# Nanobody edits at the cysteine loop of a TusA family protein

A loop cysteine, followed directly by a proline, marks this site on a sulfurtransferase TusA family protein from an unclassified Thiobacillus. Neighbouring helices contribute hydrophobic and charged side chains. The binder was a 126-residue nanobody.

Target sequence: MEKKIIDARNSFCPGPLMELIAGMKAAAVGDELEVLSTEKGSASDIPEWINKVGHEVIETREEGGVWHIFVRKLK

Starting nanobody: QVQLVESGGGLVQAGGSLRLSCAASGNISSVFAVGWYRQTPGSQRELVATILIFDGRPAGNTNYVDSVKGRFTISGDNAKNTVYLQMSSLKPEDTAVYYCNLIEFLSETYEVYHYWGQGTQVTVSS

All structures and effects were computed from models of the interface, and none was confirmed by experiment. Each candidate was built on, and compared with, the baseline, meaning the best design up to that point. Edits always refer to the binder, whose numbering is sequential and follows no antibody scheme.

## 1. F to Y at position 32

With F to Y at position 32 in CDR1, the binder was predicted to rank below the baseline. The phenylalanine had rested against target L17, M18 and I21, whereas the tyrosine candidate could not be placed reliably. The added hydroxyl may have been hard to accommodate on this nonpolar patch.

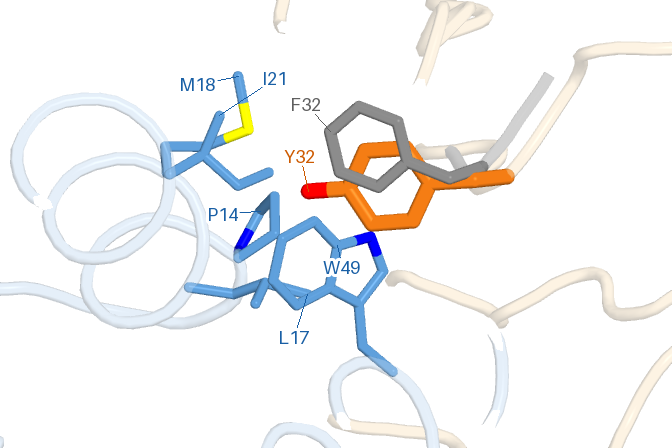
F to Y at position 32 near target L17, M18 and I21, with the old side chain gray, the new one orange and target residues blue. The close-ups each come from a single predicted structure, whose polar contacts are dashed; a bond that most other predictions lack is treated as absent in the text.

## 2. V to L at position 112

V to L at position 112 in CDR3 made no clear difference to predicted binding. Valine contacted target M18, and the longer leucine also reached I21. The wider hydrophobic contact brought no evident advantage, and valine stayed.

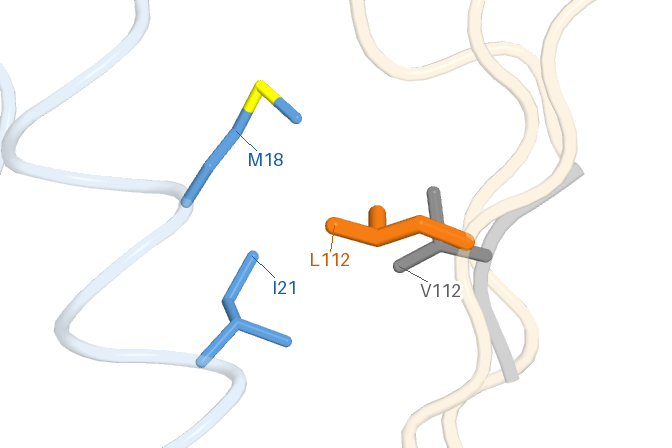
V to L at position 112, with target M18 and I21.

## 3. D to F at position 55

D to F at position 55 in CDR2 was predicted to be neutral for binding and was not retained. Aspartate had formed a salt bridge with target K52, while phenylalanine lay against K52 and V53. Nonpolar contact may have compensated for the lost charge pair.

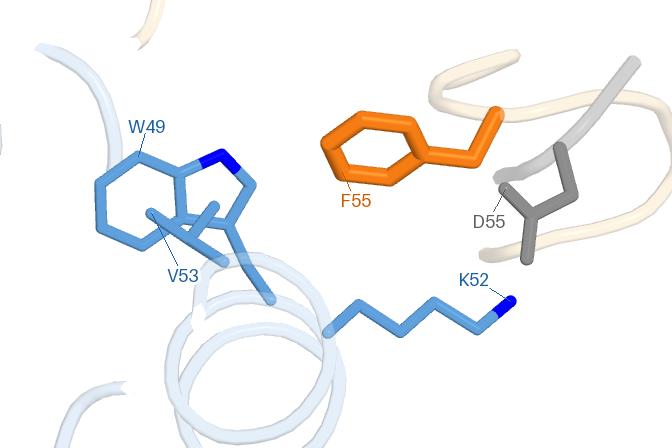
D to F at position 55, with target W49, K52 and V53.

## 4. F to V at position 32

With F to V at position 32, the binder ranked alongside the baseline in the prediction. The smaller side chain only grazed target L17, M18 and W49, and binder V112 lost M18. Binder N63 gained a hydrogen bond to the target C13 backbone, a possible offset. Phenylalanine stayed, although its ring appeared dispensable.

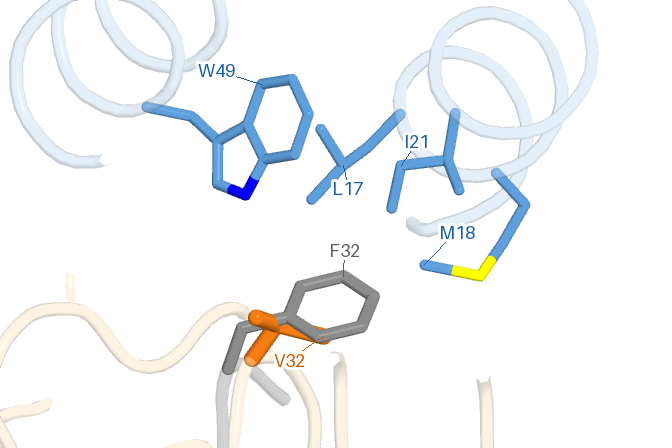
F to V at position 32, with target L17, M18, I21 and W49.

## 5. V to I at position 112

V to I at position 112 left predicted complex formation essentially unchanged. Like leucine, isoleucine added target I21 to the existing M18 contact. It was tolerated on this hydrophobic surface but not carried forward.

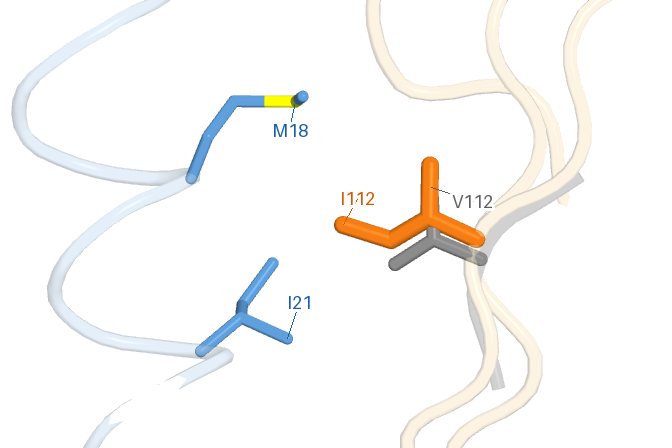
V to I at position 112, with target M18 and I21.

## 6. A to G at position 33

A to G at position 33 in CDR1 was predicted to be detrimental to binding. Alanine had made only slight contact with target P14, yet the glycine candidate had no dependable placement. Greater backbone flexibility may have mattered more than the missing contact.

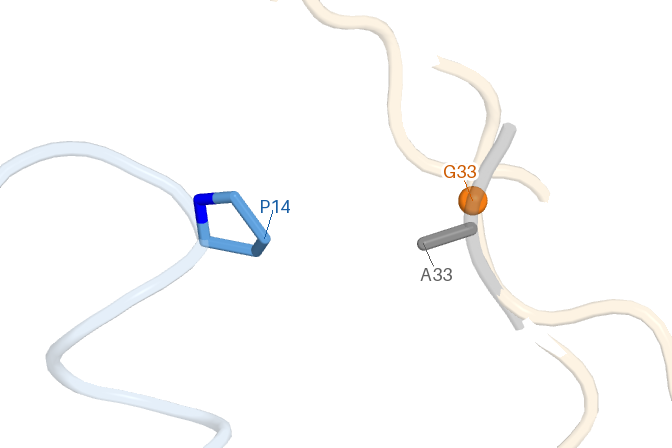
A to G at position 33, with target P14.

## 7. Positions 33, 110 and 114

With A to W at position 33, Y to R at position 110 and H to V at position 114, the binder was predicted to rank far below the baseline. No reliable complex emerged. In CDR3, Y110 had contacted target M24, K25 and K73 and hydrogen-bonded to H55 and the K75 backbone, while H114 had brushed M18. Arginine among lysines, or tryptophan crowding target P14, could have contributed, but the edits were not separated.

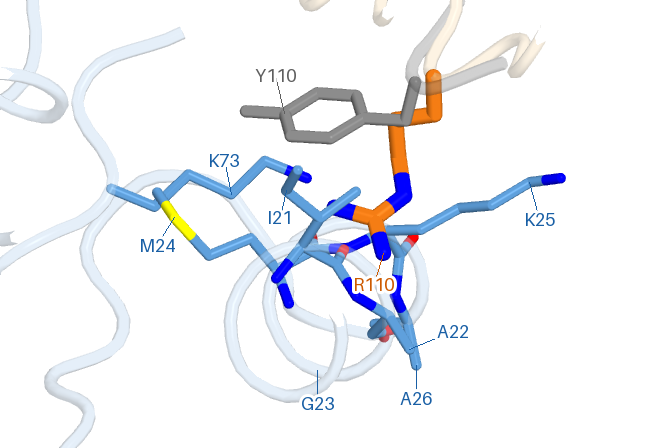
Y to R at position 110, laid onto the earlier design's pose, with target I21, M24, K25 and K73.

## 8. V to I at position 31

V to I at position 31 in CDR1 produced a gain in predicted binding, and the candidate became the baseline. Neither side chain touched the target consistently, so direct contacts did not explain the result. An effect on loop shape was one possibility.

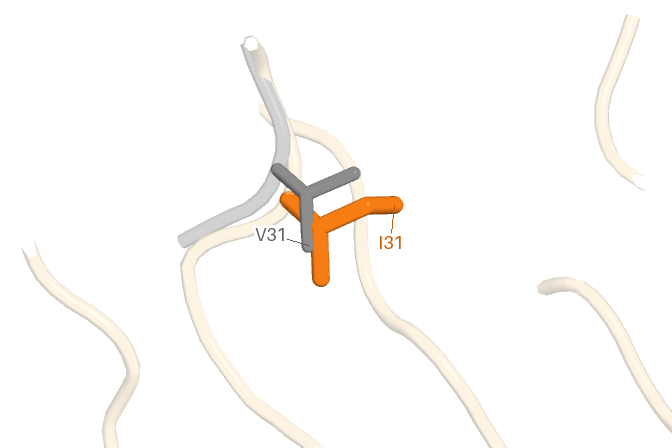
V to I at position 31, with no target residue close enough to be drawn.

## 9. Positions 32, 52 and 54

F to G at position 32, L to E at position 52 and F to W at position 54 were together predicted to be detrimental. The binder shifted, and glycine gave up the hydrophobic contacts of F32. In CDR2, L52 had touched target C13, P14, L17 and D45, whereas glutamate placed a negative charge beside D45, a plausible source of repulsion. W54 kept target D45 and E48 but lost W49. No single edit could be assigned the loss.

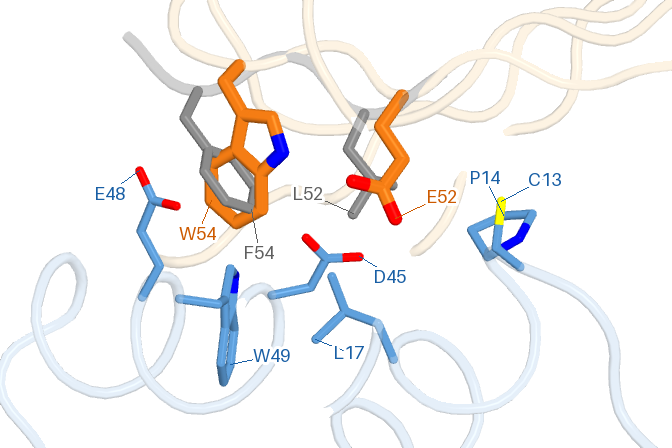
L to E at position 52 and F to W at position 54, with target C13, P14, L17, D45, E48 and W49.

## 10. V to L at position 112

With V to L at position 112, now alongside I31, the binder was predicted to rank above the baseline and replaced it. Both side chains contacted target M18 and I21 in this background. Binder E111 gained a salt bridge with target K25, and binder Y110 traded K73 and K75 for W49. Since the same edit had been neutral earlier, the benefit probably depended on how the surrounding loops settled.

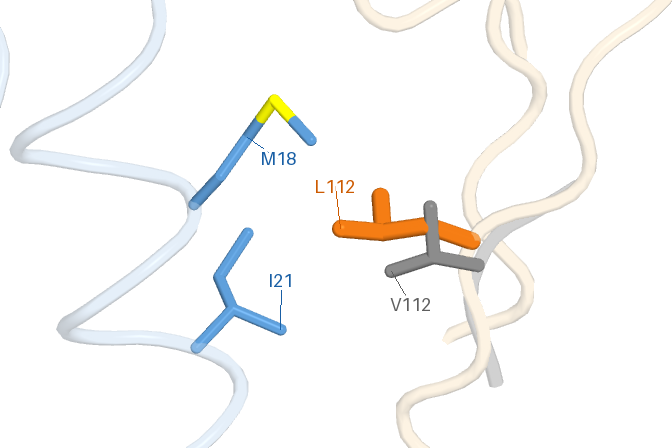
V to L at position 112, with target M18 and I21.

## 11. T to D at position 50

T to D at position 50 in CDR2 caused a loss in predicted binding. Threonine had hydrogen-bonded to the target C13 backbone and rested against P14, while aspartate scarcely reached either. A carboxylate lacks both the hydroxyl donor and the methyl group, which probably suited this loop.

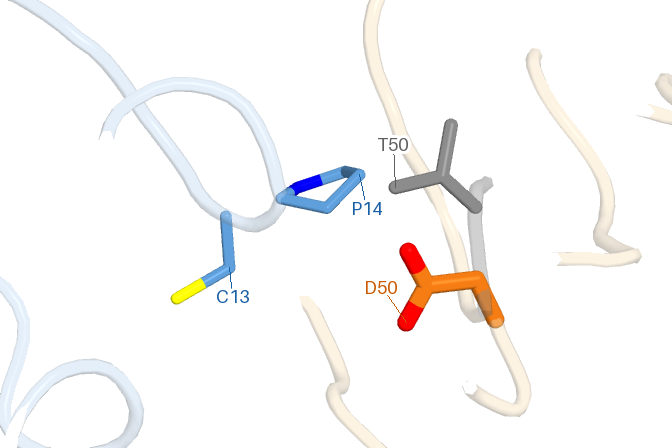
T to D at position 50, with target C13 and P14.

## 12. F to D at position 105

F to D at position 105 in CDR3 was predicted to be detrimental. The ring had lain against target I21 and W49. Aspartate instead hydrogen-bonded to W49 and paired with target K52, which lost its salt bridge to binder D55. Hydrophobic contact was apparently surrendered for little more than a relocated charge pair.

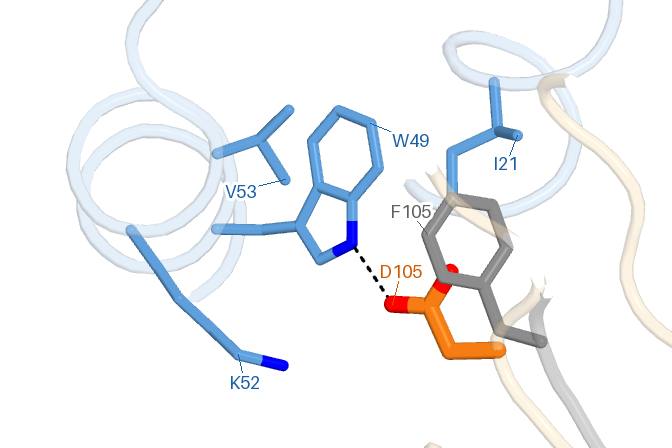
F to D at position 105, with target I21, W49, K52 and V53.

## 13. H to R at position 114

With H to R at position 114, the binder was predicted to rank below the baseline. Both residues only skimmed target M18. Elsewhere, binder A33 lost target P14, binder T50 lost its hydrogen bond and binder D55 its salt bridge, suggesting an indirect effect on how the binder sat.

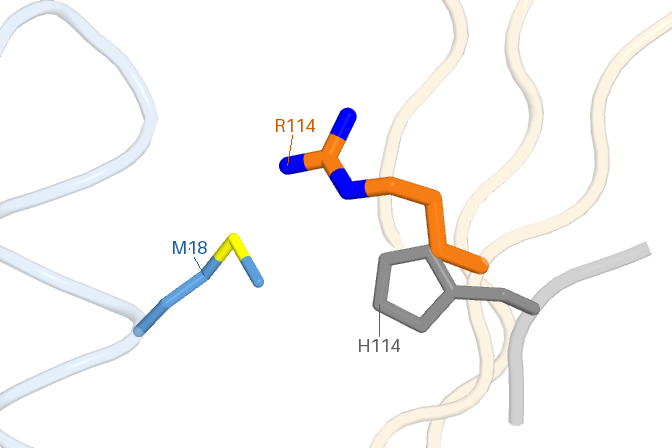
H to R at position 114, with target M18.

## 14. L to A at position 52

L to A at position 52 weakened predicted complex formation. Leucine had spanned target C13, P14, L17 and D45, but alanine retained only marginal contact with C13 and D45. A methyl group was probably too small to fill the space between the target's loop and helices.

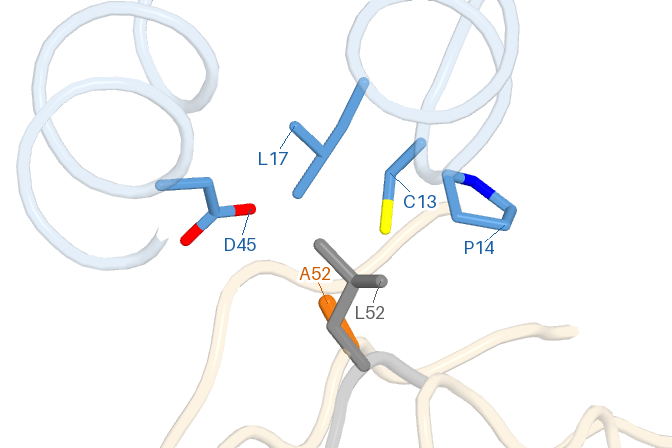
L to A at position 52, with target C13, P14, L17 and D45.

## 15. H to E at position 114

H to E at position 114 was predicted to be detrimental. The slight contact with target M18 disappeared, as did the salt bridge between binder E111 and target K25. Because both charges fared worse here, histidine may have served mainly to support the CDR3 conformation.

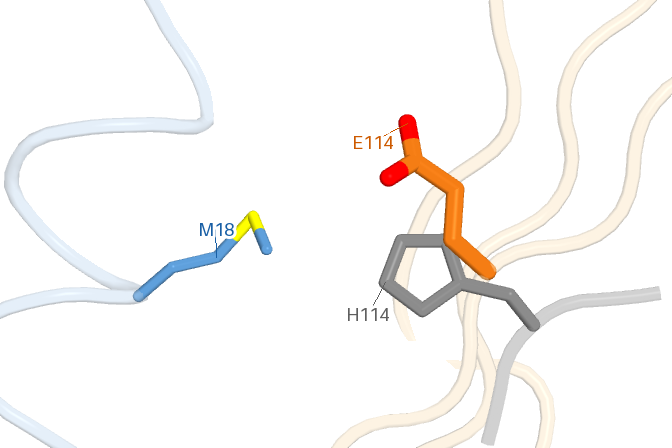
H to E at position 114, with target M18.

## 16. Positions 32, 33 and 50

With F to L at position 32, A to P at position 33 and T to G at position 50, the binder was predicted to rank far below the baseline. Leucine did not hold target L17, M18 or I21, proline kept the P14 contact, and glycine lost the hydrogen bond to C13. That missing bond and proline's backbone constraint were both possible causes, neither tested alone.

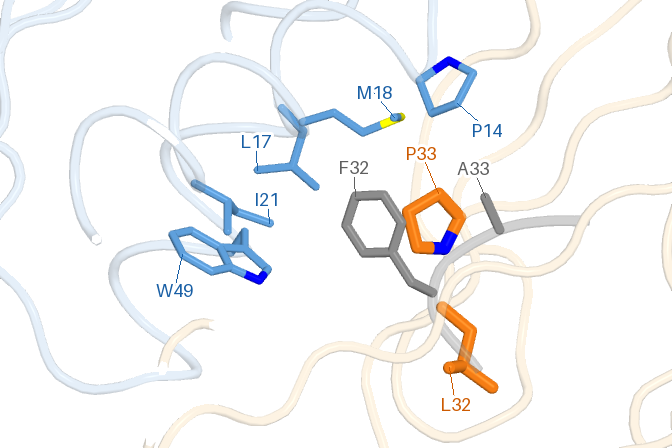
F to L at position 32 and A to P at position 33, with target P14, L17, M18, I21 and W49.

## 17. L to Y at position 112

L to Y at position 112 caused a large loss in predicted binding. Tyrosine kept target M18 but not I21, while binder Y110 lost W49 and binder E111 lost its salt bridge with K25. The bulky ring probably disturbed a CDR3 segment that had accommodated valine, isoleucine and leucine.

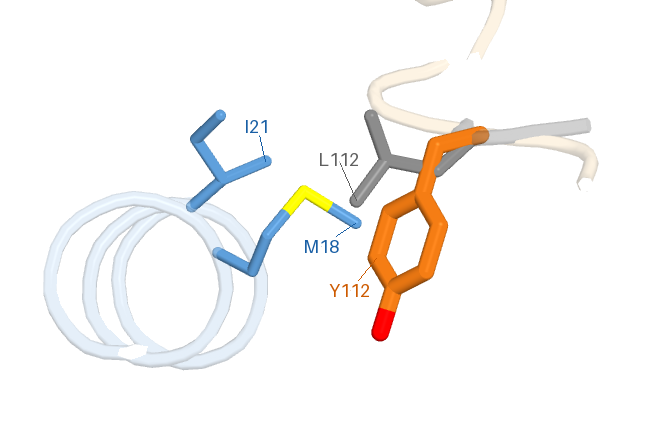
L to Y at position 112, with target M18 and I21.

## 18. Positions 54, 55 and 103

F to M at position 54, D to E at position 55 and I to S at position 103 were together predicted to be neutral and were not retained. Methionine kept target E48 and exchanged L17 and W49 for D45, while glutamate preserved the K52 salt bridge. Serine, in CDR3, lost target M18, and binder F32 left its hydrophobic patch. New contacts, including binder F105 with target L17, may have compensated.

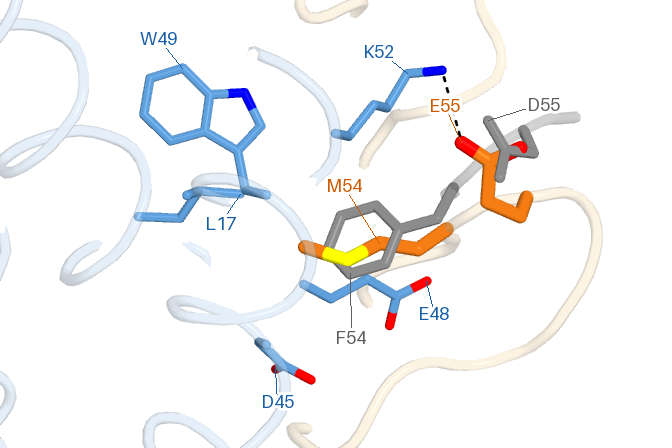
F to M at position 54 and D to E at position 55, with target L17, D45, E48, W49 and K52.

## 19. Positions 30, 107 and 111

With S to E at position 30, S to R at position 107 and E to D at position 111, the binder was predicted to rank above the baseline, and all three edits were kept. Position 30 in CDR1 remained without lasting target contact. In CDR3, arginine came lightly against target K52 and V53, and aspartate maintained the K25 salt bridge. These small changes did not explain the gain or single out an edit.

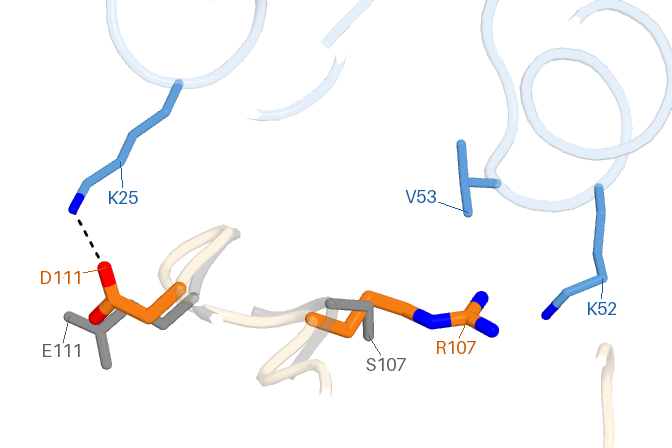
E to D at position 111 and S to R at position 107, with target K25, K52 and V53.

## Final design

The best design was candidate 19, which differed from the start by E30, I31, R107, D111 and L112. Its predicted binding was far better than that of the starting nanobody, with moderate confidence in the modelled interface.

Final nanobody: QVQLVESGGGLVQAGGSLRLSCAASGNISEIFAVGWYRQTPGSQRELVATILIFDGRPAGNTNYVDSVKGRFTISGDNAKNTVYLQMSSLKPEDTAVYYCNLIEFLRETYDLYHYWGQGTQVTVSS

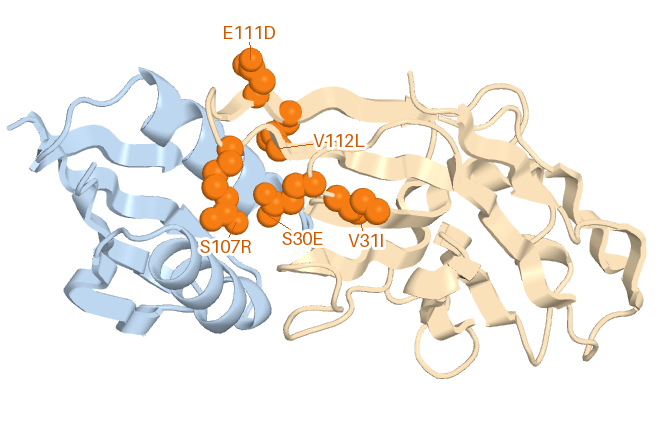
The final complex, with the target pale blue, the binder pale orange and side chains that differ from the start as orange spheres.

## What the predictions favor

At the target's C13 and P14 loop, the predictions favored alanine at binder position 33 and a small hydrogen-bond donor, threonine, at position 50. Beside it, position 52 did best with a hydrophobic side chain long enough to reach target L17. The helical surface of target M18, I21 and W49 suited nonpolar partners, notably an aromatic ring at binder position 105 and a medium-sized aliphatic residue at 112. Binder Y110 also lay on this surface and hydrogen-bonded to target H55, although it was never edited alone.

Acidic residues at binder positions 111 and 55 paired with target K25 and K52, though the latter pair was replaceable. Isoleucine was favored at position 31 despite lacking steady contact. The predictions disfavored acidic side chains at binder positions 50 and 105, and possibly at 52 beside target D45. They also argued against tyrosine at 32 or 112, glycine at 33, alanine at 52 and either charge in place of H114.